Substitutions in a nanobody directed at a thioredoxin family protein

The target was a thioredoxin family protein from Cyanobacteriota.

Target sequence: MRIILYSKPGCHLCEGLQEKLEQIQNLKFELEIRDITTRDDWFQAYQYEVPVLFLADRRSKGIEDAGNERPLPRPSPRVTVQQLESTLKKYL

Starting nanobody (VHH), numbered sequentially rather than by an antibody scheme: QLQLVESGGGLVQAGGSMRLSCAASGTIVGFWVGWHRQAPGKQRELVAKIFGAVKEYDDSVKGRFTISRDNTKNTVYLQMNSLKVEDTAVYYCAAESIGDPDEVYWGQGTQVTVSS

Predicted structure:
Amino acid sequence: MRIILYSKPGCHLCEGLQEKLEQIQNLKFELEIRDITTRDDWFQAYQYEVPVLFLADRRSKGIEDAGNERPLPRPSPRVTVQQLESTLKKYL
Amino acid sequence: QLQLVESGGGLVQAGGSMRLSCAASGTIVGFWVGWHRQAPGKQRELVAKIFGAVKEYDDSVKGRFTISRDNTKNTVYLQMNSLKVEDTAVYYCAAESIGDPDEVYWGQGTQVTVSS
Repeated sequence: MRIILYSKPGCHLCEGLQEKLEQIQNLKFELEIRDITTRDDWFQAYQYEVPVLFLADRRSKGIEDAGNERPLPRPSPRVTVQQLESTLKKYL
Repeated sequence: QLQLVESGGGLVQAGGSMRLSCAASGTIVGFWVGWHRQAPGKQRELVAKIFGAVKEYDDSVKGRFTISRDNTKNTVYLQMNSLKVEDTAVYYCAAESIGDPDEVYWGQGTQVTVSS
């Protein structure tokens, strides 16, 4: 399973969420960080919404499946690592 | 309460095009926003929905309909091309919370009629 975090430079909420995701120990996933300033389509979609989380399937054969990305609810800025892990388990 | 107002419906000849708009009274961040349709005698069905850059379409409209959004106006659009008589329905805008399946808002609907 792969978690995608849409982020941008200077977004402190994005940095805080990334740090908490990286501390999760009891849930197996790959974390992909997408800087929205590197793609115009991401910037137009997410510039007012970052941080944004998606769940995507692991790419086992290099085949891209654009229909498999599912948005996840935005966590509170005050969420603990344990609370974040518990919430994410409901979607994995 | 989030309010949704549809516009752009009406009568169009088969093969024609029409654009529907759904204006939201507030932020649509955290919502799937999209269009459902109900033809006479049938159940309401999802047509298309959008969250951020992610778009989903019913198979019957893929390649003919395009959903888009303008975050600065809190508005979602449905561009309908190559319209068929079978597309005739009342089209409803809906906003569905990602985090709460019971938090759903509906517009009043707009009639789309495709004549042959």

All structures, and the effect of every substitution, were predicted by computation rather than measured.

1. The first mutant carried G52M, which put a long, flexible side chain in place of a glycine in the binder's CDR2. What Gly52 touched was unknown, since the starting design could not be placed reliably on the target. The substitution loosened the predicted grip. The mutant had no dependable placement either, so no contacts explained the result, and the starting design remained the parent.

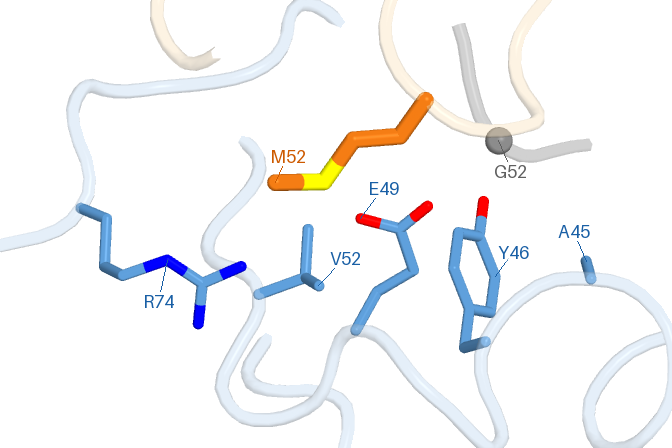
G52M is shown with target Ala45, Tyr46, Glu49, Val52 and Arg74, with the old residue in gray, the new side chain in orange and the target residues in blue. The close-ups each come from a single predicted structure, whose polar contacts are dashed; a bond that most other predictions lack is treated as absent in the text.

2. F51W/G99E enlarged an aromatic residue in CDR2 and added a negative charge to CDR3, at positions whose contacts were likewise undefined. With the pair introduced, the predicted affinity fell. The binding geometry stayed uncertain, and the effect of the larger ring could not be separated from that of the charge. Neither substitution was kept.

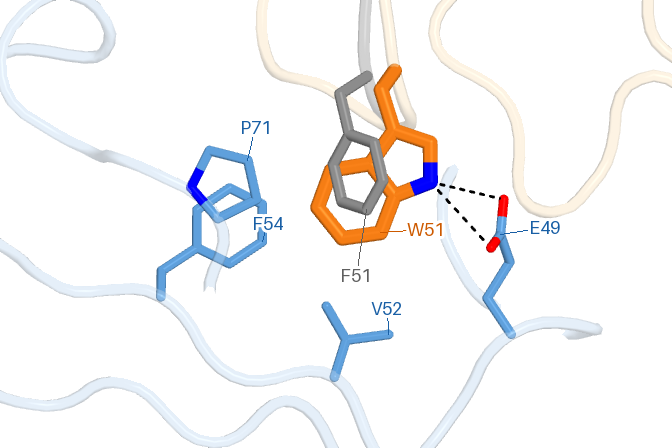
The F51W substitution is shown with target Glu49, Val52, Phe54 and Pro71.

3. W32M/F51W combined the same CDR2 substitution with a methionine in place of Trp32 in CDR1, another residue with no established partner. When both entered the parent, modelled binding declined, again without a trustworthy complex. Both mutants containing Trp51 had thus fared worse, although neither tested it alone. The parent was retained.

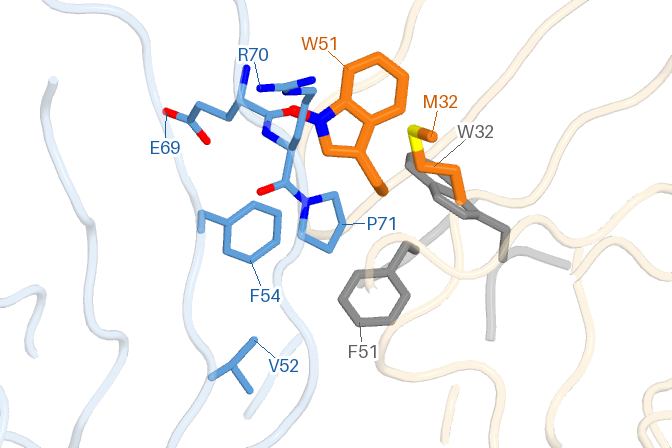
W32M/F51W is shown with target Val52, Phe54, Glu69, Arg70 and Pro71.

4. W32Y/A53P placed a smaller aromatic ring in CDR1 and a proline in CDR2, replacing residues whose contacts were unresolved. This mutant was predicted to bind more loosely than the parent and was set aside. Proline restricts the backbone and lacks an amide hydrogen, which might have disturbed CDR2, but no reliable structure supported that idea, and the tyrosine could equally have been responsible.

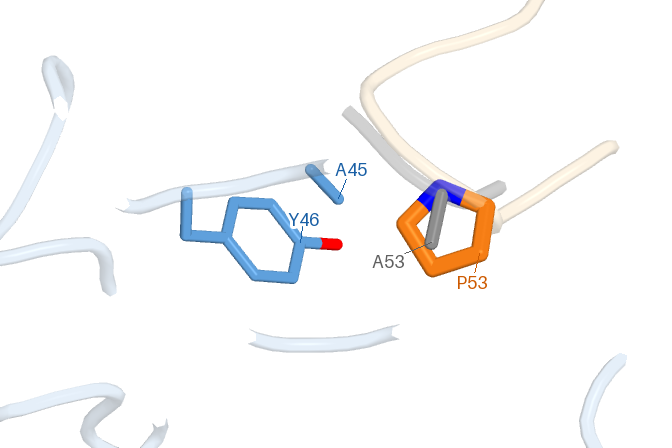
The A53P substitution is shown with target Ala45 and Tyr46.

5. A53Y exchanged the methyl group of binder Ala53, still without a known partner, for a phenolic ring. The computed outcome was a binder likely weaker than the parent. Here the loss belonged to a single substitution and suggested that a large ring was poorly suited to the position, though the orientation on the target was too uncertain to show why. Alanine was kept.

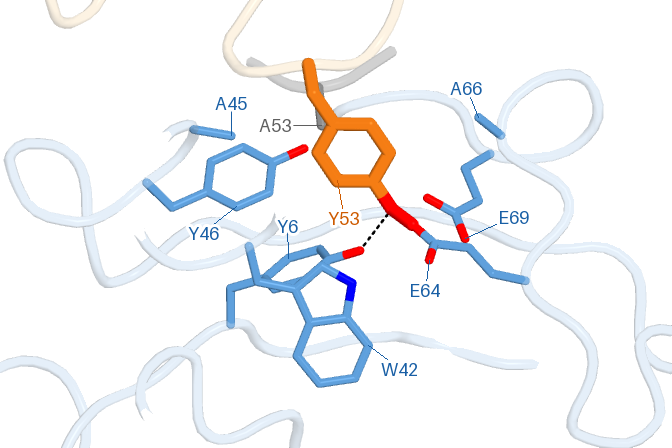
A53Y is shown with target residues including Tyr6, Trp42, Ala45, Tyr46 and Glu69.

6. The binder was next altered by V29Y, at a CDR1 valine whose contacts could not be assigned. Its predicted grip on the target tightened, and the mutant became the parent. The complex was now modelled with confidence: Tyr29 lay against target Glu49, in a helix, and Arg74, in a loop, and formed a hydrogen bond to the arginine. The greater reach and polar hydroxyl of tyrosine probably helped to settle the binder by engaging both parts of the surface.

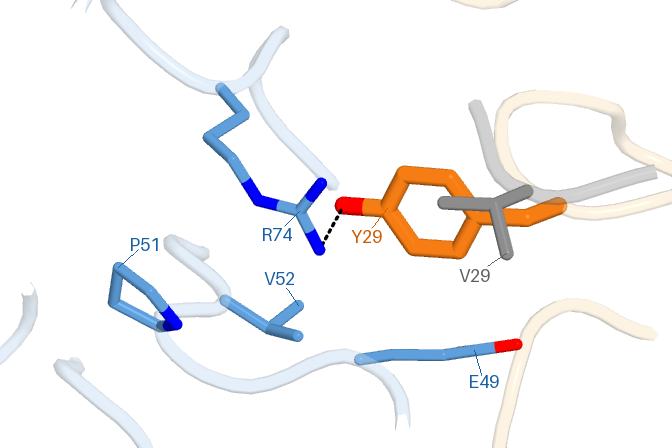
V29Y is shown with target Glu49, Pro51, Val52 and Arg74.

7. I98L moved the branch point of a CDR3 side chain without changing its volume. In the new parent, Ile98 rested against Pro71 and Pro73 in the target loop. With leucine introduced, the computed affinity fell, and isoleucine was retained. The mutant could no longer be positioned reliably. Since the two residues are similarly hydrophobic, the fit against the proline rings appeared to depend on shape.

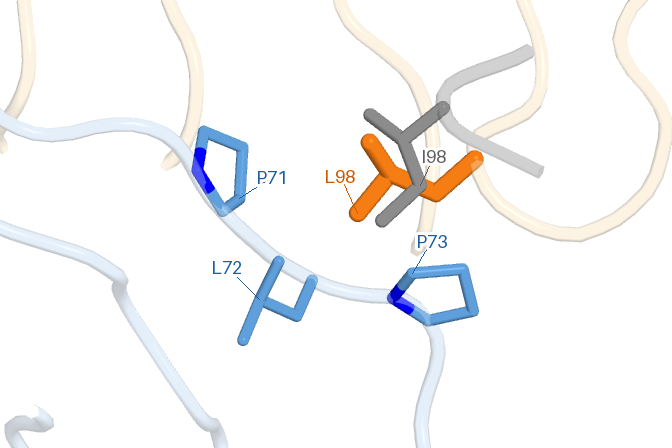
I98L is shown with target Pro71, Leu72 and Pro73.

8. I98V/G99F shortened the binder side chain that met target Pro71 and Pro73, and put a phenyl ring on neighbouring Gly99, which had only grazed Pro73. When the pair was introduced, predicted binding declined sharply, and no credible arrangement of the complex remained. Valine may have covered the prolines less well, or phenylalanine may have crowded the loop; the mutant did not distinguish these possibilities and was discarded.

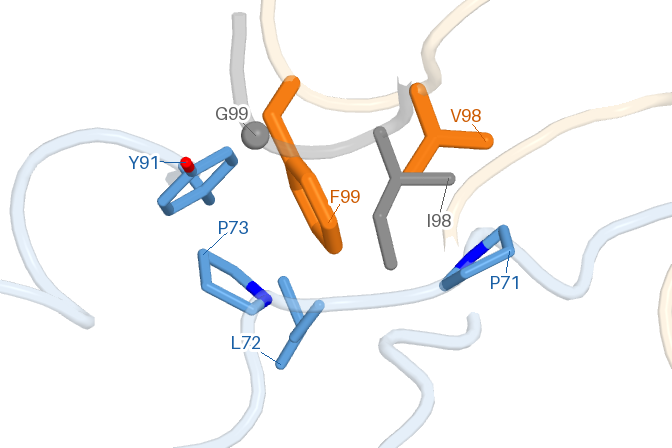
I98V/G99F is shown with target Pro71, Leu72, Pro73 and Tyr91.

9. F51L replaced an aromatic ring with a smaller aliphatic group. Binder Phe51 had contacted target Phe54, on a strand, and Pro71, in the loop. The mutant was predicted to bind far more loosely and was not kept. Its contacts could not be defined, but hydrophobicity alone seemed insufficient here. A flat ring offers a broad face to aromatic and proline side chains that leucine cannot reproduce.

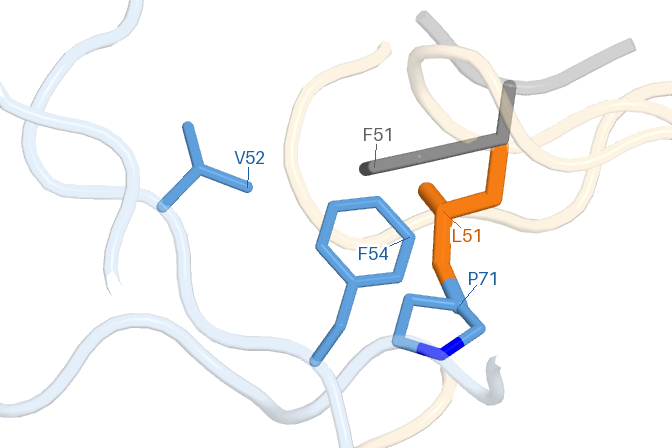
F51L is shown with target Val52, Phe54 and Pro71.

10. F51Q put a polar amide in place of the same ring beside target Phe54 and Pro71. The calculation indicated a binder likely much weaker than the parent, with no well-defined binding mode. Glutamine presumably lost the aromatic packing and also brought a group that is costly to remove from water into a nonpolar patch. Phe51 again stayed.

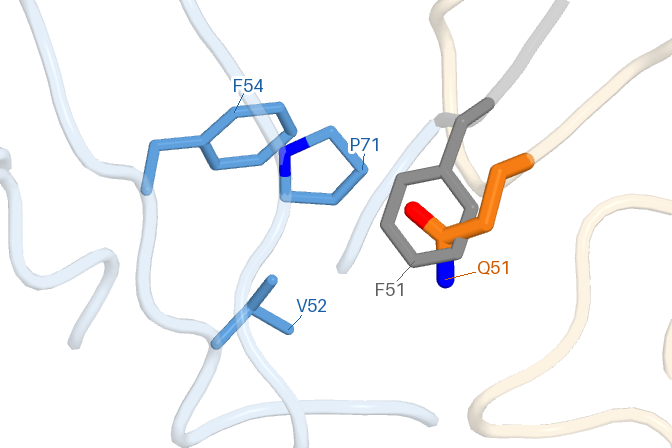
F51Q is shown with target Val52, Phe54 and Pro71.

11. G52M/A53F enlarged two adjacent CDR2 residues facing a helical part of the target. Binder Gly52 had made only light contact with target Ala45 and Tyr46, while Ala53 sat against Tyr46 and hydrogen-bonded to it through the backbone. The predicted grip was greatly loosened, and the pair was dropped. No reliable complex emerged. Crowding against the helix was a plausible cause, consistent with the earlier G52M and A53Y mutants, but the share of each substitution was unknown.

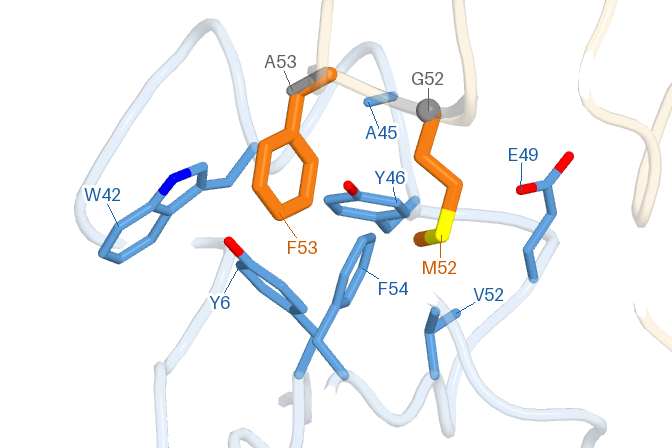
G52M/A53F is laid onto the parent's pose, with target residues including Trp42, Ala45, Tyr46, Glu49 and Phe54.

12. I98W placed an indole where the binder's isoleucine had met target Pro71 and Pro73. With this substitution, the expected affinity fell steeply, and the parent was unchanged. The mutant's position on the target was uncertain. Although tryptophan often stacks well on proline, this site seemed to favor the compact shape of isoleucine over additional hydrophobic surface.

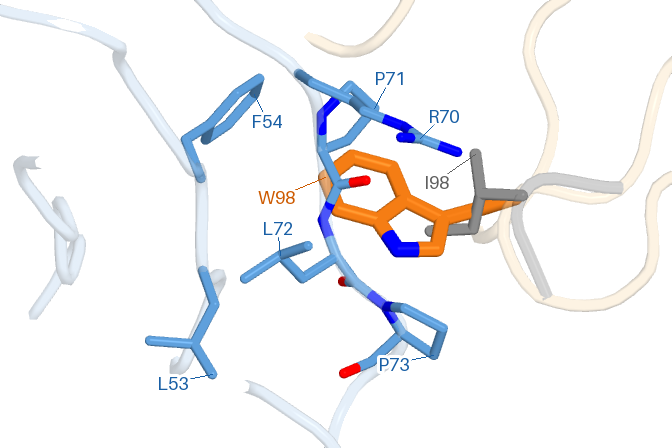
I98W is laid onto the parent's pose, with target residues including Phe54, Pro71, Leu72 and Pro73.

13. A53L extended the CDR2 alanine that touched target Tyr46 and made a backbone hydrogen bond to it. When leucine entered the parent, modelled binding improved, and it was carried forward alongside Tyr29. Leu53 preserved the hydrogen bond and spread across target Asp41, Trp42, Ala45 and Tyr46, while binder Phe51 gained a contact with target Val52. Leucine probably filled the space along the helix better than alanine, without the rigid bulk of an aromatic ring.

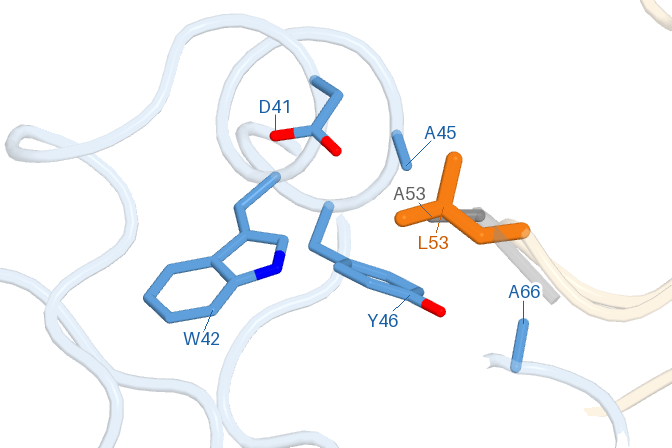
A53L is shown with target Asp41, Trp42, Ala45, Tyr46 and Ala66.

14. L53W further enlarged the binder residue that now covered target Asp41, Trp42, Ala45 and Tyr46. This mutant was predicted to bind far more loosely, so leucine remained. The binder lost its well-defined placement. Taken with A53Y, the result suggested a limit on size or shape, in which the helical surface accommodated a medium aliphatic side chain more readily than a large ring.

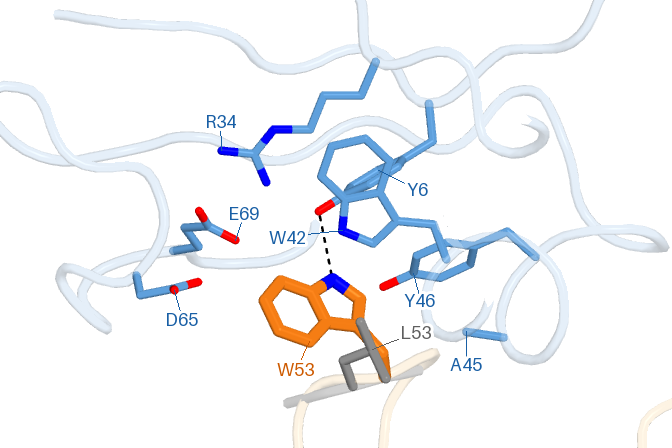
L53W is shown with target residues including Tyr6, Trp42, Ala45, Tyr46 and Glu69.

15. F51Y added a hydroxyl to the binder ring that lay against target Val52, Phe54 and Pro71. Predicted binding was about on a par with the parent, which was retained. Tyr51 kept the contacts with Phe54 and Pro71 but not Val52, and binder Tyr29 recovered a hydrogen bond to target Arg74 that was absent from the Leu53 parent. The contrast with leucine and glutamine implied that the six-membered aromatic ring was the important feature at position 51.

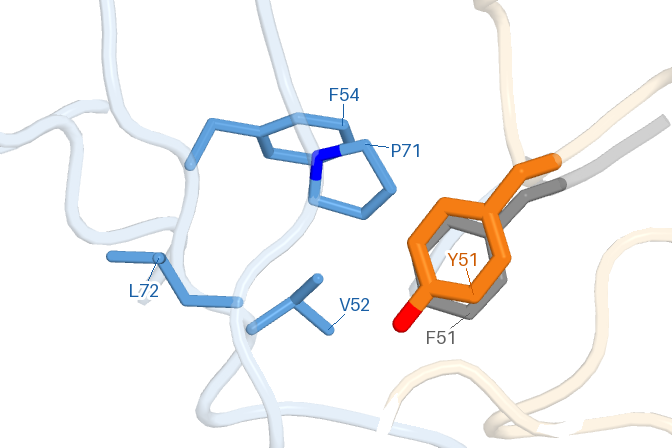
F51Y is shown with target Val52, Phe54, Pro71 and Leu72.

16. The binder was then altered by Y29W/F51M. In the parent, Tyr29 rested on target Glu49 alone, and Phe51 on target Val52, Phe54 and Pro71. The modelled grip loosened greatly, and neither substitution was adopted. Trp29 reached target Glu49, Val52 and Arg74, whereas Met51 retained only Pro71. Loss of aromatic packing on the strand would agree with the F51L and F51Q results, although a penalty from Trp29 could not be excluded.

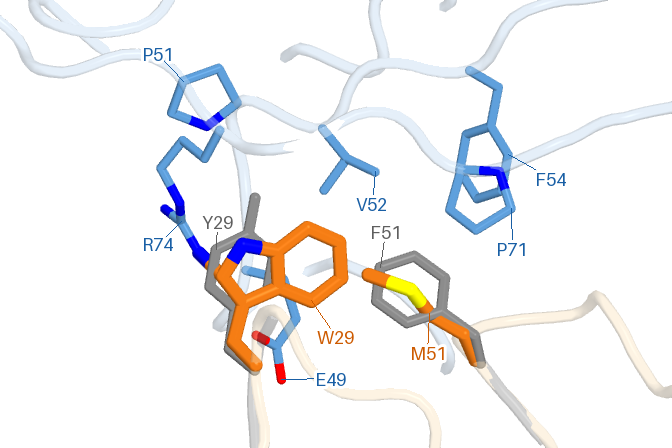
Y29W/F51M is shown with target Glu49, Pro51, Val52, Phe54, Pro71 and Arg74.

17. Y29V/G99N restored the starting valine where binder Tyr29 had touched target Glu49, and put asparagine where Gly99 had just brushed target Pro73. With the pair introduced, the predicted affinity rose substantially, and both were kept. Val29 contacted target Tyr48 and Glu49, while Asn99 lay against Pro73 and Arg74 and hydrogen-bonded to the Arg74 backbone. Elsewhere, binder Phe51 gained target Glu49, and binder Val54 gained target Glu69. Binder Arg69 lost a salt bridge to Glu49, and Ile98 lost its packing against target Leu72 and Pro73. Asparagine may have secured the target loop from CDR3, making the reach of Tyr29 unnecessary, but neither substitution was tested alone in this parent.

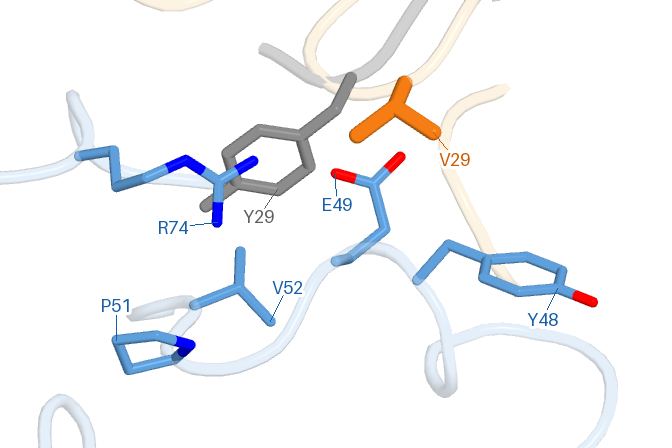
The Y29V substitution is shown with target Tyr48, Glu49, Pro51, Val52 and Arg74.

This last mutant was the best of the series. It differed from the starting design by A53L/G99N, was predicted to bind far better, and had a confidently modelled interface.

Final sequence: QLQLVESGGGLVQAGGSMRLSCAASGTIVGFWVGWHRQAPGKQRELVAKIFGLVKEYDDSVKGRFTISRDNTKNTVYLQMNSLKVEDTAVYYCAAESINDPDEVYWGQGTQVTVSS

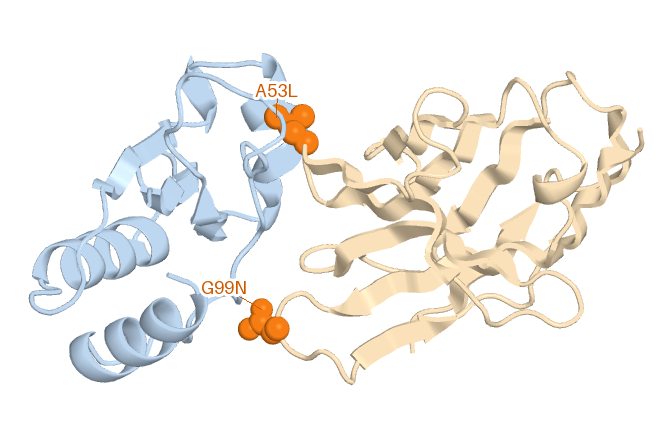
The whole final complex is shown with the target in pale blue, the binder in pale orange and the side chains of A53L/G99N as orange spheres.

Overall, the predictions favored a binder that spanned the target's helical surface, strand and proline-containing loop with closely fitted side chains. In CDR2, position 51 called for phenylalanine or tyrosine against target Phe54 and Pro71, and position 53 for leucine along target Asp41, Ala45 and Tyr46, with a backbone hydrogen bond to Tyr46. In CDR3, isoleucine was preferred at position 98, against target Pro71. Tyrosine was better than valine at position 29 in the starting background, but the best design paired Val29, beside target Tyr48 and Glu49, with a small polar Asn99 bonded to the Arg74 backbone. Further contacts joined binder Trp32 to target Pro71 and binder Val54 to target Phe54 and Glu69, with hydrogen bonds from the backbone of binder Gly30 to target Glu49 and from framework Asn71 to the backbone of target Gln44.

The predictions disfavored nonaromatic residues at binder position 51, methionine in place of Gly52, large rings at 53, and leucine or tryptophan at 98. Tryptophan at 29 or 51, replacements of Trp32, proline at 53, valine at 98, and glutamate or phenylalanine at 99 appeared only in poorer double mutants, so the case for avoiding each was less certain.